The target was a fungal BolA-like protein: MPVSKQLLESLLTEKLSPSHLEVIDTSNGCGQSFDVLVVSSLFEGKSVLQRHRLVNEAAKAEIAEIHAFSQKTYTPEQWRVMVEKQAAQESDQP

The starting binder was a nanobody, numbered sequentially along its chain: AVQLQASGGGFVQPGGSLRLSCAASGFTGRTISYNWFRQAPGKEREFVSEIYVFGGITYYADSVKGRFTISRDNSKNTVYLQMNSLRAEDTATYYCAKVVLTPANWLIMRYWGQGTQVTVSS

Backbone model:
């Protein structure tokens, strides 16, 4: 069985306690390629490299089975700022 | 199409309470958060409250902290704003909004509902 989106979501939720999580199978459901976005307070005070290591460790065995894995990591405050900026720019335009 | 309908407004005396609700339907993406905004005549629309779907984190404007409570019911796709200790300056049209992420292109959009009038007057 290829790595499932649901398995990755479960592992990342368990290990990182995210306040927002997106897991996208970019191989059309084949489980070979994933993009993830993780928002967690565990990332506070950590460099991007340190955050990526935490994500990689949370699903180490699963990530080893897939061809491509990309990740975006935010603290809750970074996420809120980014979302508000982007949503404000687009929400009042037809 | 995404549709939001705010309801529950009305006339209330100072010190009174109202509960607004906002039902959402017809969206194709992942909801990030729900917002409440308000706009009094001749003023800019201002932020009131926000609740994040994942984890339930809430935010409030300073002017309403301790008086207003945002909440949601996942099973009904509905967000609420409990407004207590209402004041004349809370008089405004209240709008709910929904922030949606479309994962395929990472697009974040805010969708606005129809407003409901809240009037606080003796």
């Amino acid at each position: 069985m290829p790595v499932s989106k649901q398995l990755l979501e479960s592992l990342l939720t368990e290990k990182l306690s995210p306040s927002h999580l997106e897991v996208i199978d970019t191989s059309n459901g084949c489980g070979q390629s994933f993009d993830v976005l993780v928002v967690s307070s565990l990332f506070e005070g950590k460099s991007v490299l340190q955050r990526h290591r935490l994500v990689n460790e949370a699903a180490k065995a699963e990530i080893a089975e897939i061809h491509a894995f990309s990740q975006k990591t935010y603290t809750p405050e970074q996420w809120r700022v980014m979302v508000e900026k982007q949503a404000a720019q687009e929400s009042d335009q037809p | 199409a995404v549709q939001l309908q705010a309801s529950g407004g009305g006339f209330v005396q100072p010190g009174g309470s109202l509960r607004l609700s906002c039902a959402a339907s017809g969206f194709t993406g992942r909801t990030i958060s729900y917002n409440w905004f308000r706009q009094a005549p001749g003023k800019e629309r201002e932020f009131v409250s926000e609740i994040y779907v994942f984890g339930g984190i809430t935010y409030y404007a300073d002017s309403v902290k301790g008086r207003f409570t945002i909440s949601r019911d996942n099973s009904k796709n509905t967000v609420y704003l409990q407004m207590n200790s209402l004041r004349a300056e809370d008089t405004a049209t209240y709008y709910c909004a929904k922030v949606v992420l479309t994962p395929a292109n990472w697009l974040i959009m805010r969708y606005w509902g129809q407003g409901t009038q809240v009037t606080v007057s003796s």

All structures and effects on binding were predicted computationally rather than measured.

Binding was first evaluated for the binder mutations Arg30→Gln, Pro103→Phe and Arg110→Met, which together were predicted to hurt it. In the starting design, Arg30 in CDR1 formed a salt bridge with target Glu22, while Pro103 and Arg110 in CDR3 rested against target Ile24 and Ala87, respectively. The candidate could not be placed reliably on the target, so its new contacts were unknown. The starting design remained the template, the best design so far and the basis for further mutations.

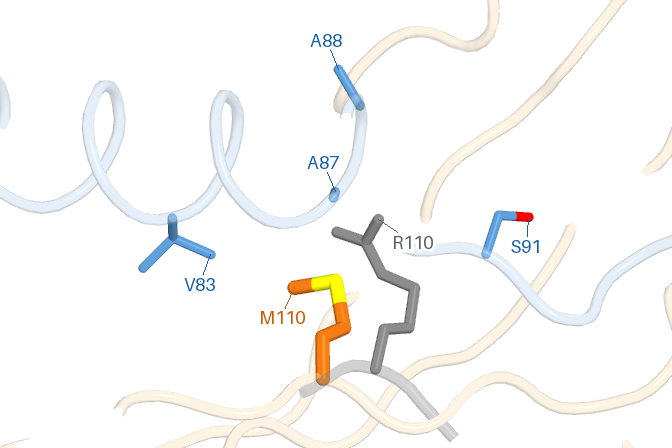
Arg110→Met near target Val83, Ala87 and Ser91, with the old side chain in gray, the new one in orange and target residues in blue. The close-ups each come from a single predicted structure, whose polar contacts are dashed; some don't hold up in repeat predictions, and the text doesn't count them.

The Arg30→Asn and Trp106→Gln mutations reduced predicted affinity for the target. Trp106 in CDR3 had covered Glu22, Ile24 and Leu37 on the target's strands. No dependable pose emerged, but glutamine was plausibly a poor match for that partly hydrophobic patch, and neutral asparagine could not form the Arg30 salt bridge.

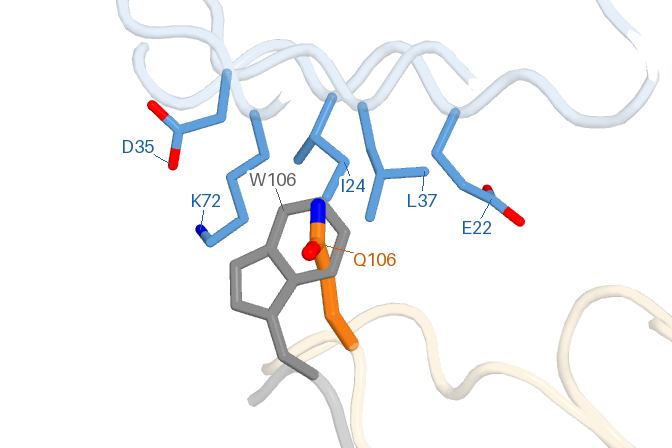
Trp106→Gln, overlaid on the template's pose, with target Glu22, Ile24 and Leu37.

Predicted affinity for the candidate with Trp106→Phe and Arg110→Asn went down. It had a smaller aromatic ring where the template met target Ile24 and Leu37, and a short, neutral side chain where arginine had touched target Ala87. Its placement was uncertain, and neither mutation could be blamed individually.

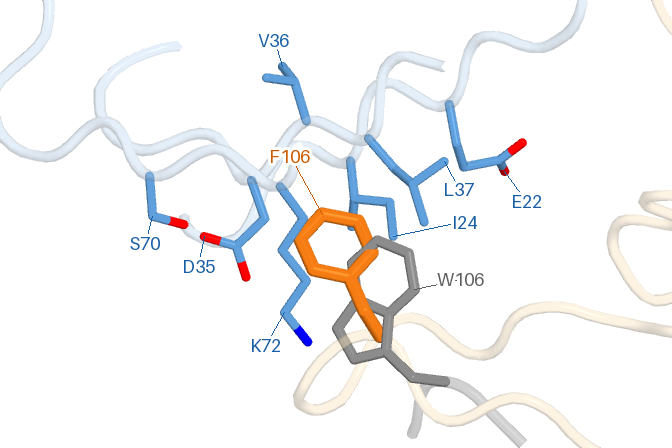
Trp106→Phe with target Glu22, Ile24, Leu37 and Lys72.

Binding was evaluated for Tyr52→Glu, Tyr59→Gln and Trp106→Ile, which were predicted to weaken it. Both CDR2 tyrosines had leaned on target Arg80, and Tyr52 also touched target Trp79. Removing aromatic rings there and over the target's strands may have cost too much packing surface, although no reliable complex was available to confirm this.

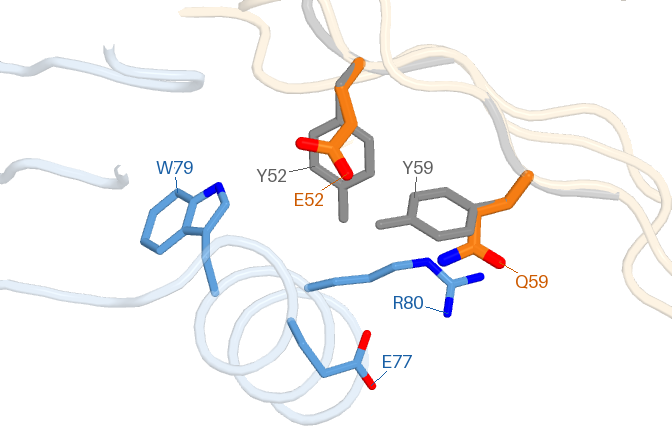
Tyr59→Gln and Tyr52→Glu, overlaid on the template's pose, with target Glu77, Trp79 and Arg80.

The Ile32→Glu and Phe54→Leu mutations lowered modelled affinity. Ile32 in CDR1 had sat against Trp79 and Val83 on a target helix, and Phe54 in CDR2 had lain along the target from Pro18 to Leu21. The new contacts were unresolved, but a carboxylate would probably be costly to bury against those nonpolar helix residues.

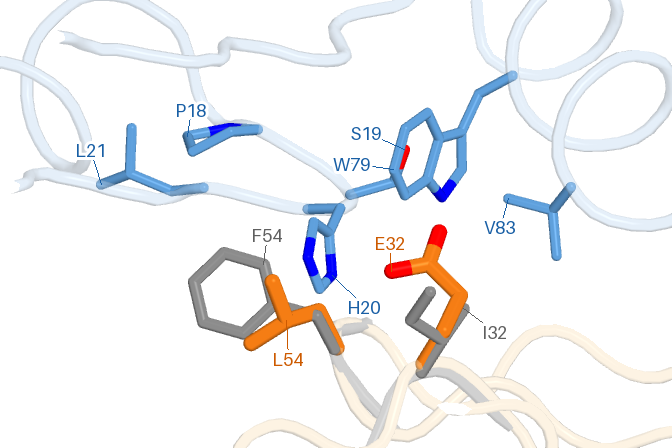
Phe54→Leu and Ile32→Glu, overlaid on the template's pose, with target Pro18 to Leu21, Trp79 and Val83.

Predicted affinity for the candidate with Ile32→Phe and Arg110→Val fell. Phenylalanine kept position 32 hydrophobic but may have been too bulky beside target Trp79 and Val83. Valine removed both length and charge near target Ala87. Without a trustworthy pose, either explanation remained possible.

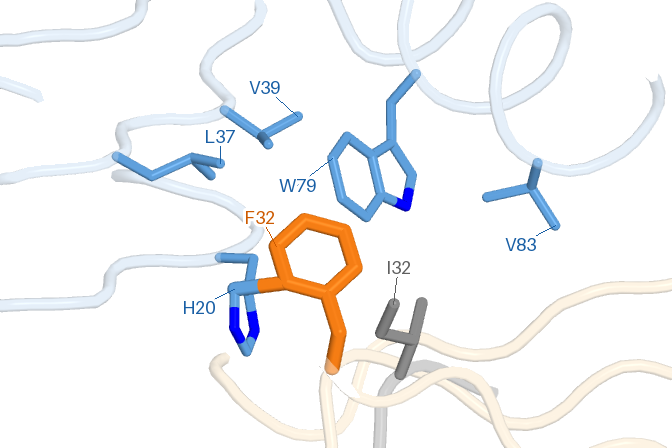
Ile32→Phe with target His20, Trp79 and Val83.

Binding was evaluated for Ile108→Val and Met109→Tyr in CDR3, which hurt it in the prediction. Ile108 had contacted target Met82, Val83, Gln86 and Ala87, and Met109 had touched target Glu90. Shrinking one side chain while enlarging its neighbour may have disturbed the fit along the helix, but the binding geometry was unclear.

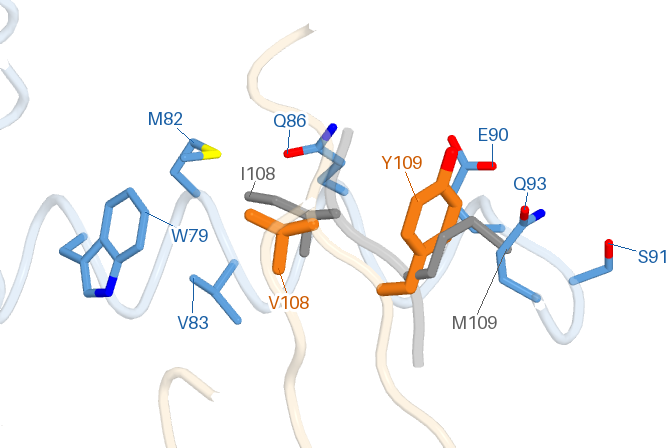
Ile108→Val and Met109→Tyr with target Met82, Val83, Gln86 and Glu90.

The Arg30→Val and Phe54→Leu mutations reduced computed affinity. They removed the charge that paired with target Glu22 and the ring that covered target Pro18 to Leu21. No credible pose was found. Every candidate that had changed either position had fared worse, though always with other mutations present.

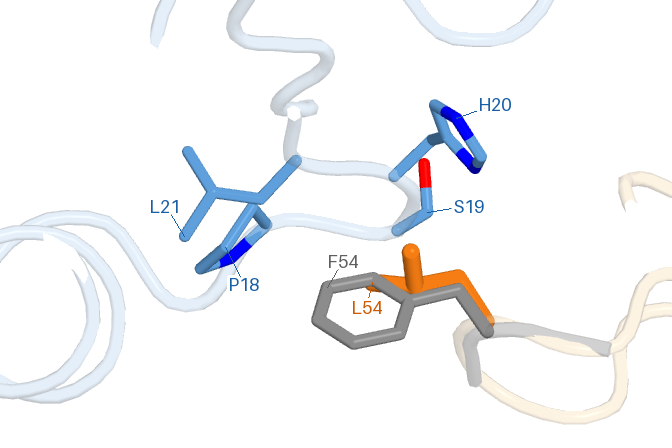
Phe54→Leu, overlaid on the template's pose, with target Pro18, Ser19, His20 and Leu21.

Predicted affinity for the Leu107→Arg candidate went up sharply. Leucine at this CDR3 position had only grazed target Gln86 and Glu90, whereas arginine formed a salt bridge with Glu90. Elsewhere, binder Val99 met target Ala87, binder Met109 met target Asp92, and the backbone of binder Arg110 hydrogen-bonded to that of target Glu90. The gain belonged to this single mutation, probably because a long, positive side chain suited the acidic stretch beyond the helix. This candidate became the template.

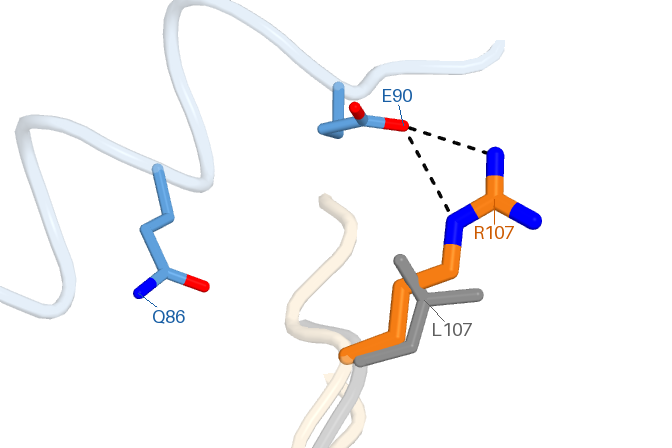
Leu107→Arg with target Gln86 and Glu90.

Binding was evaluated for Arg30→Tyr, Phe54→Trp and Arg110→Lys, which were predicted to hurt it badly. In the new template, Arg110 formed a salt bridge with target Glu84 and backbone hydrogen bonds with target Glu90 and Asp92. Lysine kept that charge, but tyrosine could not form a salt bridge with target Glu22, and tryptophan may have crowded target Pro18 to Leu21. The complex was too uncertain to distinguish these effects.

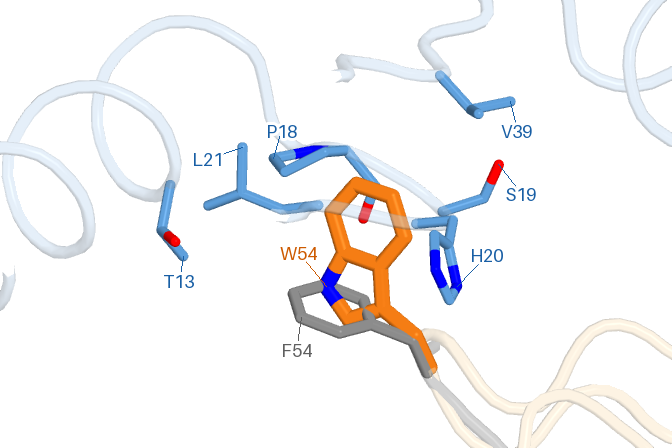
Phe54→Trp, overlaid on the template's pose, with target Thr13 and Pro18 to Leu21.

The Ile108→Ala mutation reduced predicted affinity. Isoleucine had packed against target Met82, Val83 and Gln86, while alanine kept the Val83 contact and made a backbone hydrogen bond to Gln86. Binder Leu101 gained contact with target Trp79, and binder Trp106 with target Asp35, but in this template these gains apparently did not offset the lost packing.

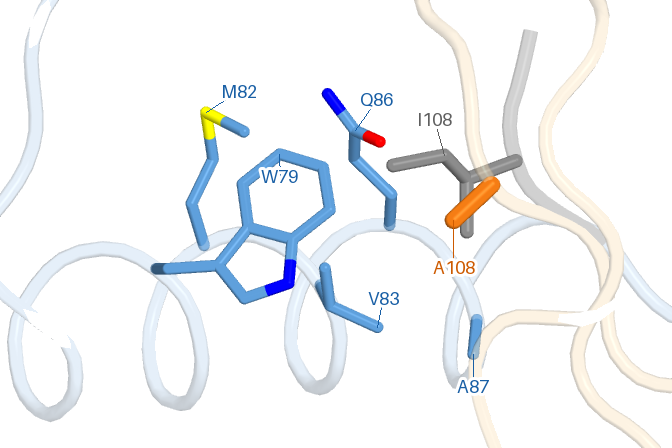
Ile108→Ala with target Met82, Val83 and Gln86.

Predicted affinity for the candidate with Ile57→Asp and Ile108→Leu stayed about the same. Leucine preserved the packing against target Met82, Val83 and Gln86. Ile57 in CDR2 had only brushed target Ser19, and aspartate made no lasting contact, so little seemed to be at stake there. Neither mutation was carried forward.

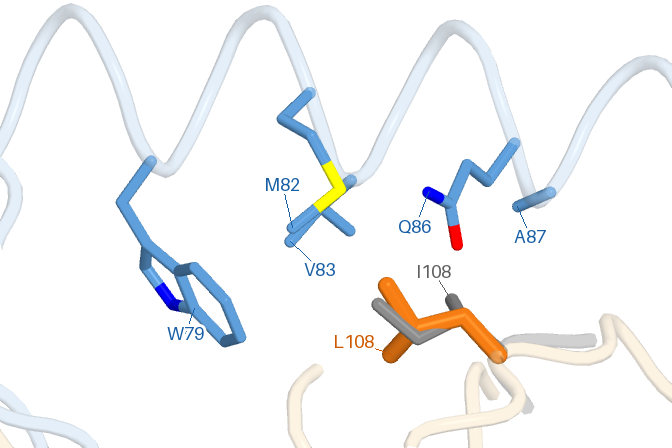
Ile108→Leu with target Met82, Val83 and Gln86.

Binding was evaluated for Ile32→Val, Ile57→Ala and Trp106→Phe, which were predicted to help it. Phe106 retained target Glu22, Ile24 and Leu37 and added Asp35, Val36 and Lys72, suggesting that the smaller ring settled more closely onto the strands. Val32 kept target Trp79 and exchanged Val83 for His20, while Ala57 stayed peripheral. Packing against target Arg80 passed from binder Tyr52 and Tyr59 to binder Phe47 and Glu50. All three mutations entered the template, though none could be credited alone.

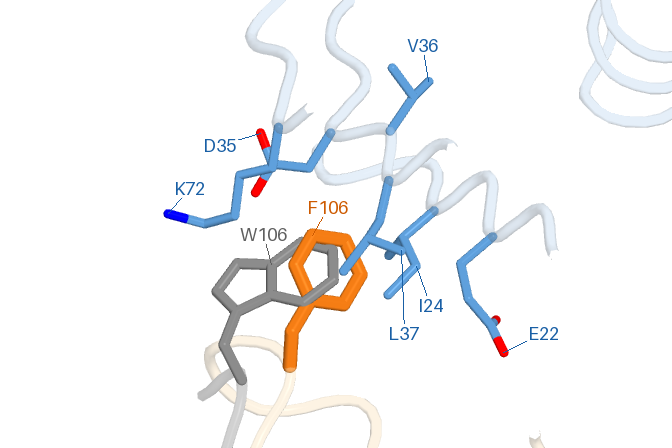
Trp106→Phe with target Glu22, Ile24, Asp35, Val36, Leu37 and Lys72.

The Gly55→Asn and Ile108→Ala mutations enhanced predicted affinity. Gly55 in CDR2 had scarcely reached the target, whereas asparagine hydrogen-bonded to the backbone of target Pro18 and rested on Ser19. Ala108 lost target Met82, kept Trp79 and Val83, and again made a backbone hydrogen bond to Gln86. Because alanine alone had fared worse, Asn55 was the likelier source of the gain, although the template had changed in between. Both mutations were kept.

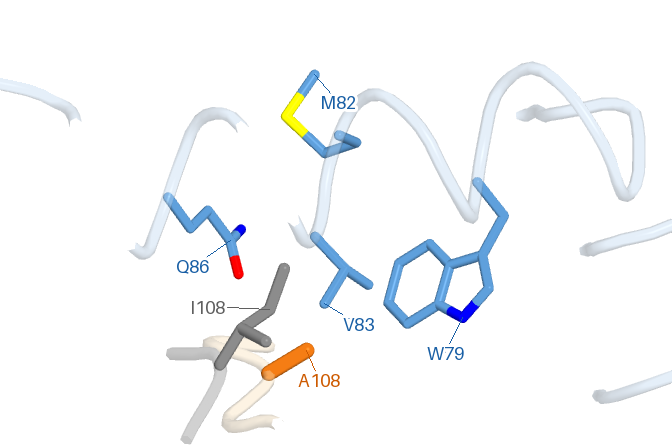
Ile108→Ala with target Trp79, Met82, Val83 and Gln86.

Predicted affinity for the candidate with Thr31→Ser and Leu101→Ile rose. Position 31 in CDR1 only skimmed target His20 with either residue. In CDR3, Ile101 kept leucine's contacts with target Glu22 and Trp79 but lost Leu37, while binder Phe54 regained a contact with target Thr13. These small shifts did not clearly explain the improvement. The candidate became the template.

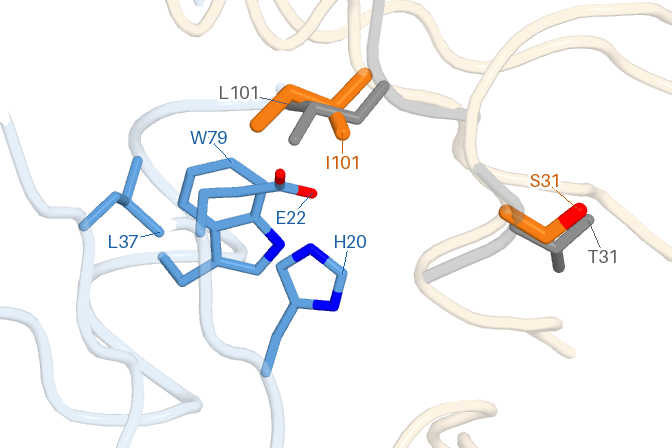
Leu101→Ile and Thr31→Ser with target His20, Glu22, Leu37 and Trp79.

Binding was evaluated for Val32→Thr and Tyr52→Ile, which were predicted to weaken it greatly. Tyr52 had spanned the target's strands and helix, touching Ser19, His20, Val39, Pro76 and Trp79, and Val32 had shared target His20 and Trp79. The candidate had no reliable placement. Losing the broad ring while adding a hydroxyl nearby may have disrupted this central cluster.

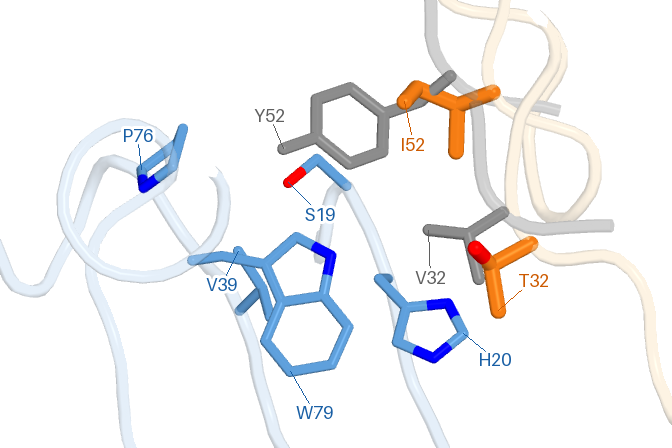
Tyr52→Ile and Val32→Thr with target Ser19, His20, Val39, Pro76 and Trp79.

The Ser31→Asp and Tyr59→Gly mutations were roughly neutral for predicted affinity. Asp31 stayed at the fringe of target His20. Glycine gave up tyrosine's hydrogen bond to target Ser19 and its packing on target Pro76, suggesting that these contacts were dispensable unless Asp31 compensated. The template was unchanged.

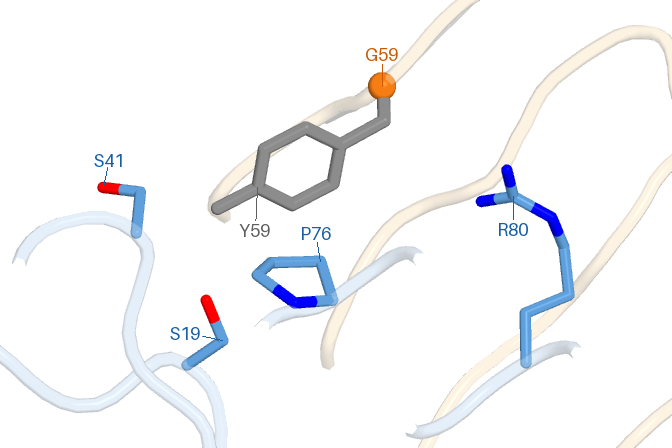
Tyr59→Gly with target Ser19, Pro76 and Arg80.

Predicted affinity for the candidate with Ser31→Asn and Phe106→Leu went down. Leu106 held target Glu22, Ile24 and Leu37 but lost Asp35, Val36 and Lys72. Asn31, unlike serine, hydrogen-bonded to target Glu22 and the backbone of target Leu21. However, binder Arg30 left Glu22 for target Glu9, and binder Val32 lost target His20. The new polar contacts apparently did not make up for the packing lost.

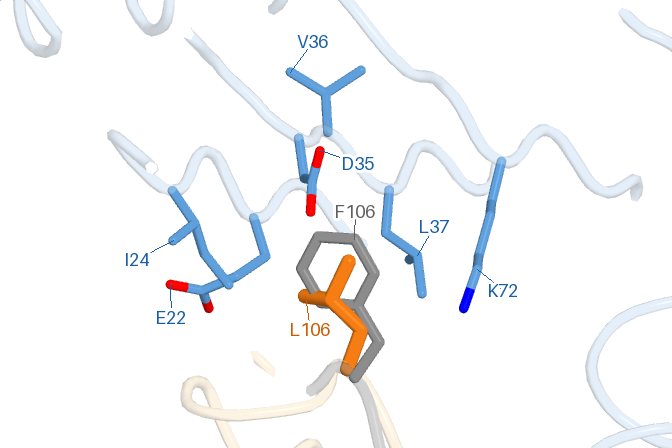
Phe106→Leu with target Glu22, Ile24, Asp35, Val36, Leu37 and Lys72.

Binding was evaluated for Glu50→Arg and Tyr52→Phe, which were predicted to hurt it severely. Glu50 in CDR2 had formed a salt bridge with target Arg80, and arginine placed a like charge there instead. Phe52 kept target Ser19 and Trp79 but lost His20, Val39 and Pro76, and binder Tyr59 lost its hydrogen bond to target Ser19. Charge repulsion was a likely cause, though it could not be separated from the loss of the tyrosine hydroxyl.

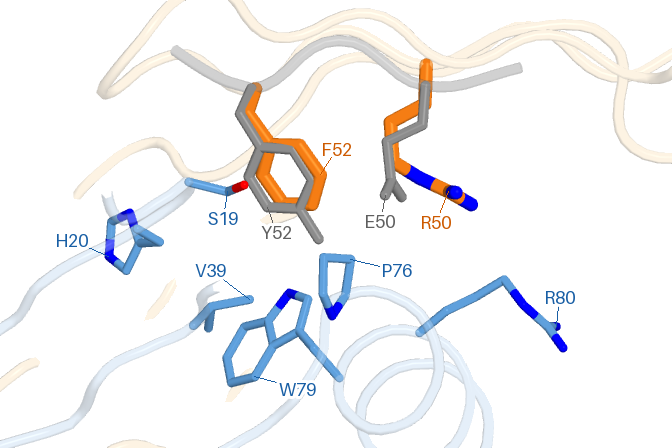
Tyr52→Phe and Glu50→Arg with target Ser19, His20, Trp79 and Arg80.

The best design carried Thr31→Ser, Ile32→Val, Gly55→Asn, Ile57→Ala, Leu101→Ile, Trp106→Phe, Leu107→Arg and Ile108→Ala. Its interface was modelled with confidence, and it was predicted to bind far better than the starting nanobody. Its sequence was: AVQLQASGGGFVQPGGSLRLSCAASGFTGRSVSYNWFRQAPGKEREFVSEIYVFNGATYYADSVKGRFTISRDNSKNTVYLQMNSLRAEDTATYYCAKVVITPANFRAMRYWGQGTQVTVSS

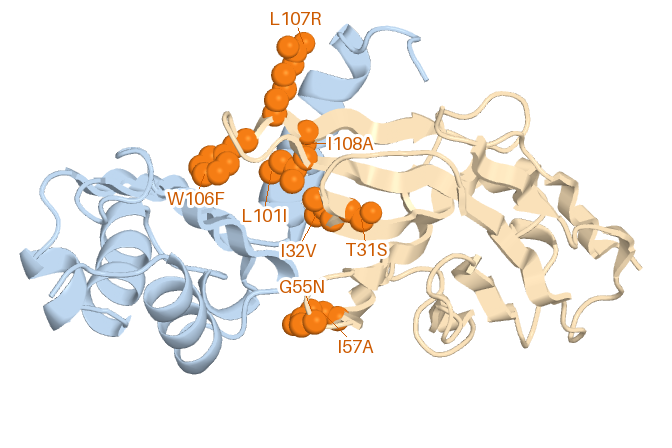
The final complex, with the target in pale blue, the binder in pale orange and side chains that differ from the start as orange spheres.

Overall, the predictions favored a binder that covered both the target's strands and the helix bearing Trp79 and Arg80. Aromatic binder residues carried the broadest contacts: Tyr52 between strands and helix, Phe54 along target Pro18 to Leu21, and Phe106 over target Ile24 and Leu37. Modest aliphatic side chains at binder positions 32, 101 and 108 surrounded target Trp79, with alanine at 108 succeeding only in combination. At the edge, binder Asn55 supplied a hydrogen bond to the target's backbone, while positions 31, 57 and 59 appeared more tolerant.

The predictions also favored complementary charges, with binder Glu50 opposite target Arg80 and binder Arg30 opposite target Glu22. Arginine at binder position 107 gave the only gain traceable to a single mutation, although its salt bridge with target Glu90 was not among the final contacts. The changes to avoid, all inferred from combined mutations, were a positive charge at 50, a polar or bulky residue at 32, a nonaromatic residue at 106, and replacement of binder Arg30, Tyr52, Phe54 or Arg110.